Client: The target is an SH2 domain-containing protein from Rotaria, possibly just one domain of it.

Target sequence: MVMEGFNIDYLGNWNAMNSHDVYKEKWFHGKISRDEAELLLHHSGDFLVRESAKIPGQFILSGRYKDQYKHLLLVDPEGIIRTKDYEFDSIQHLISYHKSGNIPIVSADSELLLQTPVLRSK

Starting binder: MSIEEKLEKIREAFEDDPDGGQSFVEYLMWGEFNLAMKIAKMAGVNLSKIYKLAQEVVEERRAQ

Folding the sequences together gives this model.
Amino acid sequence: MVMEGFNIDYLGNWNAMNSHDVYKEKWFHGKISRDEAELLLHHSGDFLVRESAKIPGQFILSGRYKDQYKHLLLVDPEGIIRTKDYEFDSIQHLISYHKSGNIPIVSADSELLLQTPVLRSK
Amino acid sequence: MSIEEKLEKIREAFEDDPDGGQSFVEYLMWGEFNLAMKIAKMAGVNLSKIYKLAQEVVEERRAQ
């Protein structure tokens, strides 16, 4: 259902519509496994997003930086799309912010740069 | 056990959900202990196996 001027229910049908746009992104690979994602990450700065098969509503950022693969859940247990210090309105926003700004995602022991999206072949 | 050995034991408890395990460690190191525990619960991990290890990692890291 598409509503001009908008159609927000109490817990974010508007946000749900924005989440549907993730499936249109070429860097989104659906429910591929962790191992399958790593096979697609060839160079430092390569990244993709996939959907968790284990946790409903969860999206995983899979990236390679130097010799390391990182797989980060993008939605916290309270439904917030975030990194350590920042909250985002959408997964697309999180990706665009870090990629366009060349801003690293800081992990506990390293950084992840989002330089080259690995594009879905279909 | 060292901090790294404790983290490895925690990751072993997430053997069936390694993505959840990696995020658990990230939230733990961010100082988000309660969110880390929620990640473990959502992943179906036995919390009694990892709760004390997680507390020790936080305490030992703070002492460094």

Consultant: The structures and binding effects we discuss are plausible, but all are computed, not measured.

Client: What happens when the binder's glutamate 26 goes to isoleucine?

Consultant: Glu26, in helix 2, touches the target's Leu72, Ser107 and Ala108, hydrogen-bonds to the Ala108 backbone and lies near the like-charged Asp109. The substitution is predicted to stabilize the complex, so this becomes the template, the best design so far. Ile26 keeps only the Leu72 and Ser107 contacts. Meanwhile, binder Trp30 gains target Leu72 and a hydrogen bond to the Val106 backbone, and binder Glu32 settles against target Arg82. A more compact side chain may let its neighbors fit better.

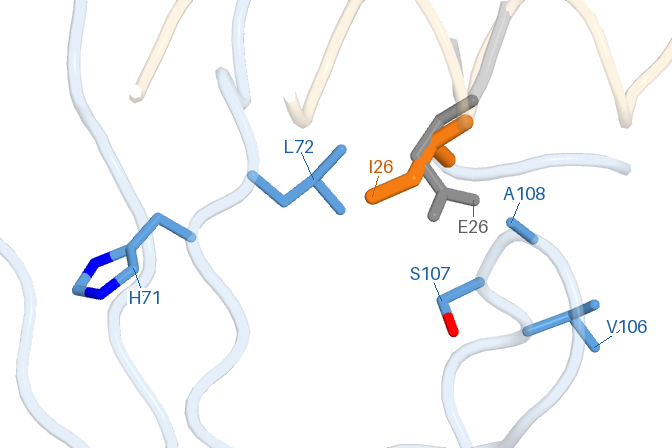
Glutamate 26 to isoleucine, old side chain in gray and new in orange, with target residues including Leu72, Ser107 and Ala108 in blue. Here and below, any dashes link polar atoms that lie close in one sampled model; the description keeps to bonds found in a majority of the models.

Client: How about tyrosine 27 to phenylalanine together with leucine 35 to isoleucine?

Consultant: Tyr27, in helix 2, rests on the target's Asp76, and Leu35, in helix 3, on its Pro77 and Glu78. The pair is predicted to be very harmful. Phe27 keeps Asp76 and adds target Arg82, Ile35 loses Glu78, and binder Trp30 leaves target Leu72. The missing hydroxyl or isoleucine's branching near the backbone could be responsible, but this round cannot separate them.

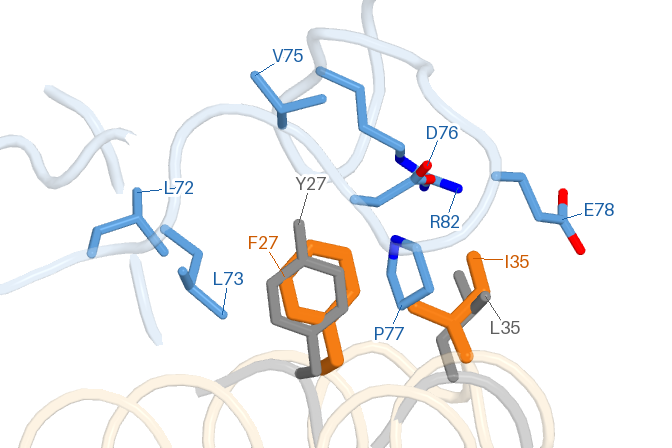
Tyrosine 27 to phenylalanine and leucine 35 to isoleucine, near target Asp76, Pro77, Glu78 and Arg82.

Client: And leucine 35 to phenylalanine with isoleucine 39 to methionine?

Consultant: Both helix 3 residues touch the target's Pro77, and Leu35 also meets Glu78. Together the substitutions are predicted to diminish binding sharply. No reliable bound arrangement emerges, so there are no new contacts to interpret, and neither can be singled out.

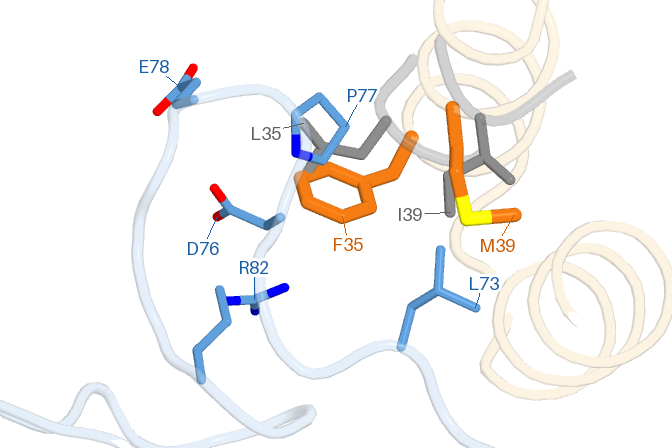
Leucine 35 to phenylalanine and isoleucine 39 to methionine, beside target Asp76, Pro77 and Glu78.

Client: What does leucine 35 to phenylalanine do alone?

Consultant: It replaces the leucine lying against target Pro77 and Glu78, and is predicted to destabilize the complex greatly. The binder's placement is again uncertain. On this template the ring is enough to cause the setback, though the contacts do not show why.

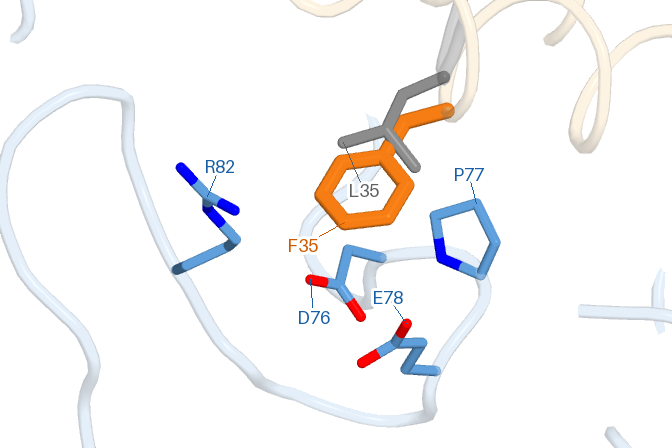
Leucine 35 to phenylalanine, with target Asp76, Pro77, Glu78 and Arg82.

Client: What about tryptophan 30 to phenylalanine?

Consultant: Trp30, in helix 2, leans on the target's Leu72, Thr83 and Lys84 and hydrogen-bonds to the Val106 backbone. Phenylalanine is predicted to be severely harmful, and the binder finds no convincing position. The smaller ring offers less surface and no hydrogen-bond donor, and either loss might matter.

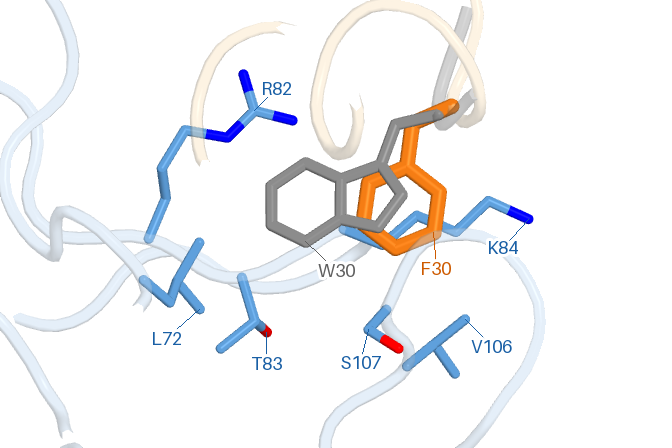
Tryptophan 30 to phenylalanine, laid onto the earlier design's pose, near target Leu72, Thr83, Lys84 and Val106.

Client: How does lysine 38 to phenylalanine fare?

Consultant: Lys38, in helix 3, touches target Pro77 and forms a salt bridge with Glu78. Binding is predicted to diminish steeply, with no dependable model of the complex. A rigid, uncharged ring probably suits this acidic loop less than a flexible, positive chain does.

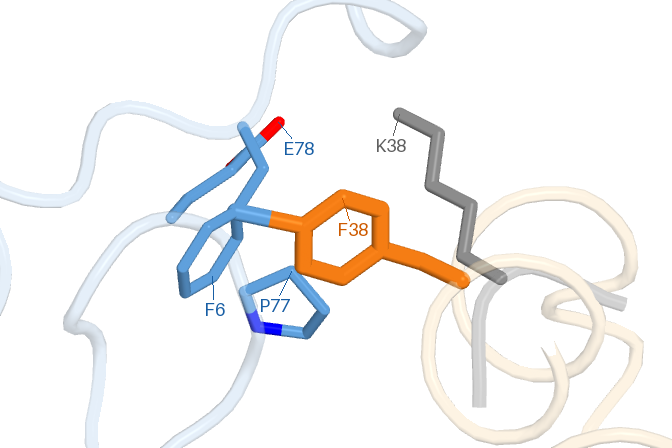
Lysine 38 to phenylalanine, with target Phe6, Pro77 and Glu78.

Client: Suppose tyrosine 27 goes to alanine.

Consultant: That removes the ring resting on target Asp76, and is predicted to destabilize the complex badly. The docking becomes doubtful. A lone methyl group presumably leaves a gap where the ring meets the target.

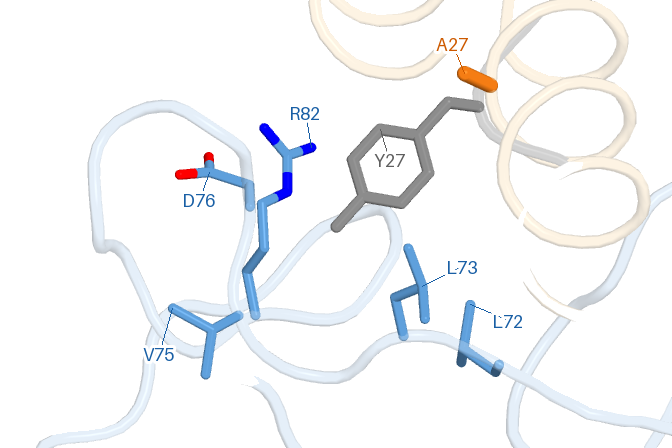
Tyrosine 27 to alanine, laid onto the earlier design's pose, near target Leu73, Asp76 and Arg82.

Client: And aspartate 19 to glutamate?

Consultant: Asp19, early in helix 2, forms salt bridges with the target's Arg34 and Arg50 and touches Ile60. The substitution is predicted to be highly harmful, leaving no clear binding mode. Since the charge is unchanged, reach is the likely issue: one extra methylene may put the carboxylate out of register with the arginines.

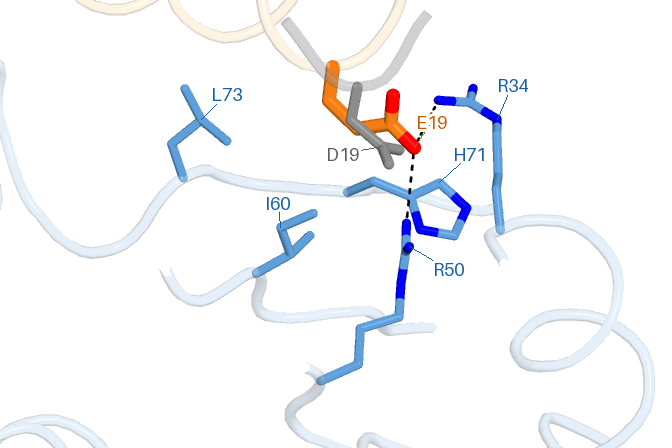
Aspartate 19 to glutamate, among target Arg34, Arg50, Ile60 and His71.

Client: What comes of tyrosine 27 to glutamine?

Consultant: The ring against target Asp76 gives way to a flexible amide, which is predicted to diminish binding heavily. The binder has no trustworthy placement. Taken with alanine, this suggests that the position needs a broad ring, and that polarity alone is no replacement.

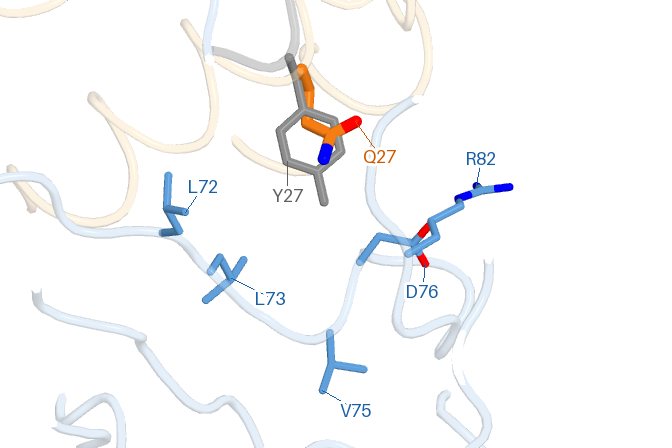
Tyrosine 27 to glutamine, near target Leu73, Asp76 and Arg82.

Client: What about tryptophan 30 to histidine?

Consultant: Trp30 has its contacts with target Leu72, Thr83 and Lys84, plus the bond to the Val106 backbone. Histidine is predicted to destabilize the complex severely, and the arrangement is unresolved. Histidine can also donate a hydrogen bond, so tryptophan's size and reach seem to count.

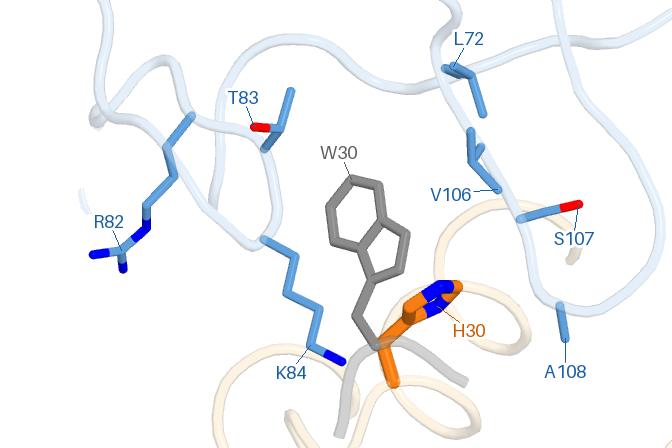
Tryptophan 30 to histidine, near target Leu72, Thr83, Lys84 and Val106.

Client: How about glycine 20 to alanine with isoleucine 26 to aspartate?

Consultant: Both are in helix 2, where Gly20 grazes target Leu73 and Ile26 touches Leu72 and Ser107. The pair is predicted to boost binding and becomes the template. Ala20 still only brushes Leu73. Asp26 keeps Ser107, loses Leu72 and restores the hydrogen bond to the Ala108 backbone, despite lying near the target's acidic Asp109.

Elsewhere, binder Arg11 forms a salt bridge with Asp109, binder Asp19 meets target His71, and binder Tyr27 meets target Arg82. The binder's Gln22 loses target Lys70, its Trp30 loses Leu72, and its Ser23 gives up a hydrogen bond to the target's Leu73 backbone. Alanine may steady the helix, and the short aspartate may bond without crowding, but neither can take the credit alone.

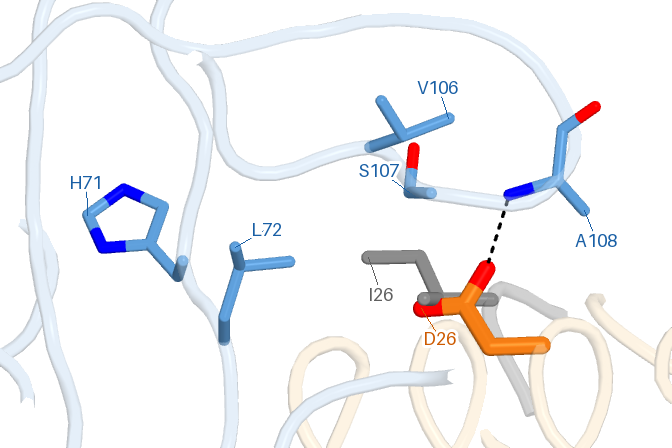
Isoleucine 26 to aspartate, with target Leu72, Ser107 and Ala108.

Client: What if aspartate 26 goes to tyrosine?

Consultant: Asp26 sits against target Ser107 and bonds to the Ala108 backbone, close to Asp109. Tyrosine is predicted to be very harmful, and no credible complex emerges. It removes the like-charge pairing, but is probably too bulky for this spot.

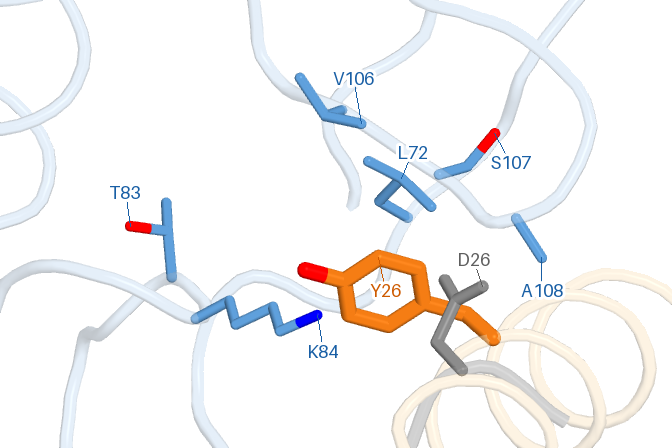
Aspartate 26 to tyrosine, near target Leu72, Ser107 and Ala108.

Client: And tryptophan 30 to phenylalanine on this template?

Consultant: Here Trp30 rests on target Lys84. The substitution is predicted to diminish binding, though less drastically than before. Phe30 keeps Lys84 and adds the target's Ser107 and Ala108, so the contacts do not explain the decline. Touching more residues need not mean a better fit.

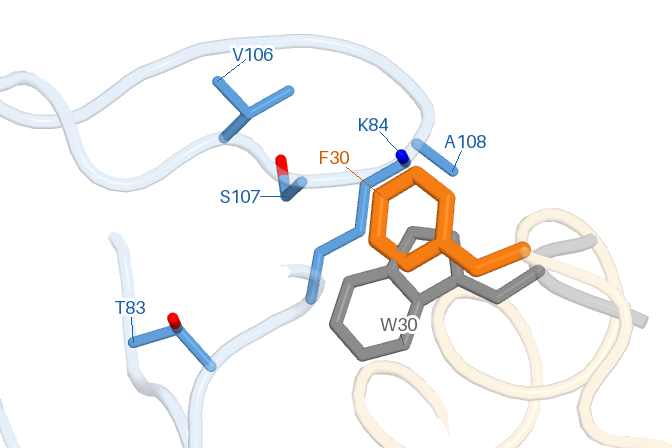
Tryptophan 30 to phenylalanine, with target Lys84, Ser107 and Ala108.

Client: What does glutamate 32 to asparagine do?

Consultant: Glu32, in the loop between helices 2 and 3, only skims target Arg82. The substitution is predicted to be harmless, but brings no real gain, so the template stands. Asn32 makes no lasting contact with the target, which suggests that this peripheral charge contributes little here.

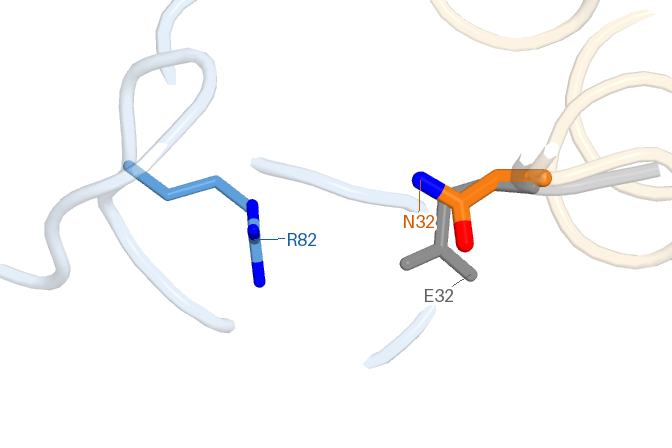
Glutamate 32 to asparagine, beside target Arg82.

Client: How does leucine 35 to phenylalanine fare on this template?

Consultant: Leu35 still lies against target Pro77 and Glu78. This time the substitution is predicted to stabilize the complex, and it is carried forward. Phe35 keeps both contacts and adds target Asp76. Binder Tyr27 moves from target Arg82 to Pro77, binder Met42 touches target Ile55, and binder Lys38 loses its salt bridge to Glu78.

Aromatic rings often sit well against proline, which may help. The same substitution is very harmful before Ala20 and Asp26 arrive, so that pair perhaps seats the binder in a way that accommodates the ring.

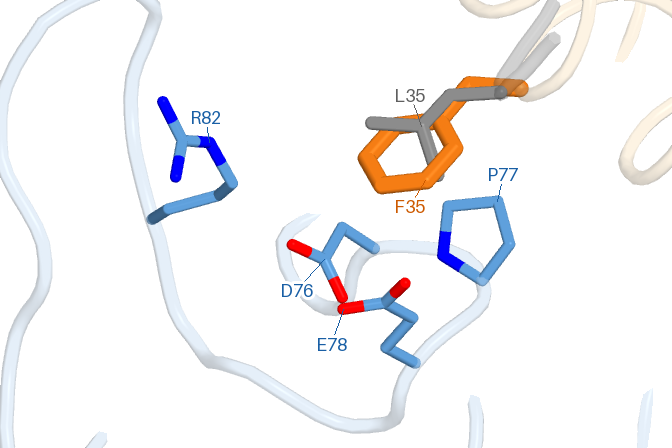
Leucine 35 to phenylalanine, against target Asp76, Pro77 and Glu78.

Client: What about glutamate 15 to lysine with tryptophan 30 to phenylalanine?

Consultant: Glu15, in the loop before helix 2, has no persistent target contact, while Trp30 now touches target Lys84 and Ser107. The combination is predicted to be harmful. Lys15 also stays clear of the target, and Phe30 keeps both contacts and adds Ala108. Position 30 is the likelier cause, but this round alone cannot show that.

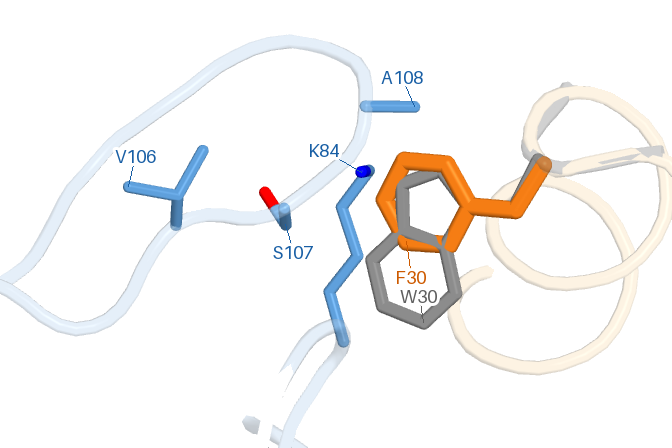
Tryptophan 30 to phenylalanine, near target Lys84, Val106, Ser107 and Ala108.

Client: And tryptophan 30 to phenylalanine by itself?

Consultant: Trp30 starts against target Lys84 and Ser107, and its replacement is predicted to destabilize the complex. Phe30 again touches those two and Ala108, so the decline does not require Lys15. The contacts give no clear reason, though tryptophan's larger surface may cover this patch more fully.

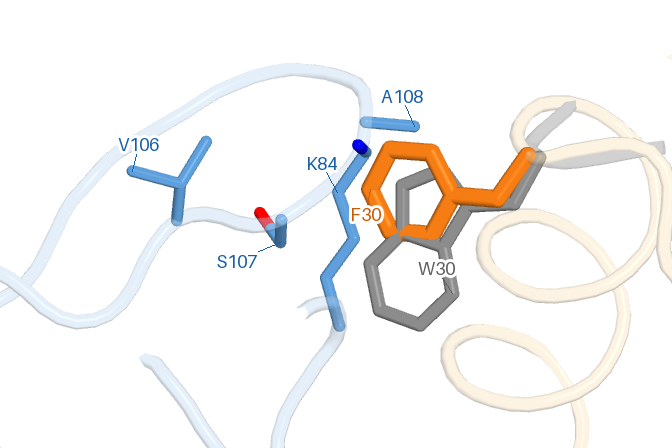
Tryptophan 30 to phenylalanine as a single substitution, with target Lys84, Ser107 and Ala108.

Client: Which design is best overall?

Consultant: The template carrying glycine 20 to alanine, glutamate 26 to aspartate and leucine 35 to phenylalanine. It is predicted to bind far better than the starting design, with a confidently modelled interface.

Final binder: MSIEEKLEKIREAFEDDPDAGQSFVDYLMWGEFNFAMKIAKMAGVNLSKIYKLAQEVVEERRAQ

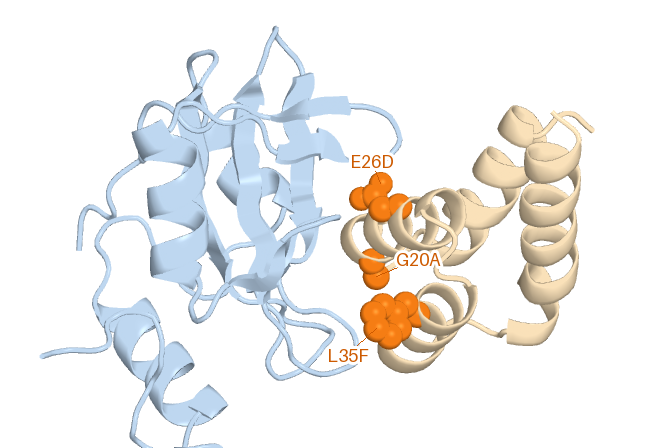
The whole final complex, with the target in pale blue, the binder in pale orange and the side chains that differ from the start as orange spheres.

Client: So what does this target want from a binder?

Consultant: The predictions favor a short acid at binder position 19, paired with the target's Arg34 and Arg50, tyrosine at 27 against its Asp76 and Pro77, and tryptophan at 30 against its Lys84 and Ser107. At 26 they favor a compact side chain, with aspartate bonding to the target's Ala108 backbone in the best design, alongside alanine at 20 and a salt bridge from binder Arg11 to target Asp109.

Helix 3 covers the target's Pro77 with Phe35, Lys38, Ile39 and Met42, although phenylalanine at 35 is favored only with Ala20 and Asp26 present. Position 32 appears tolerant. The predictions argue against lengthening the acid at 19, removing the ring at 27, shrinking the ring at 30, or placing a bulky aromatic at 26 or 38.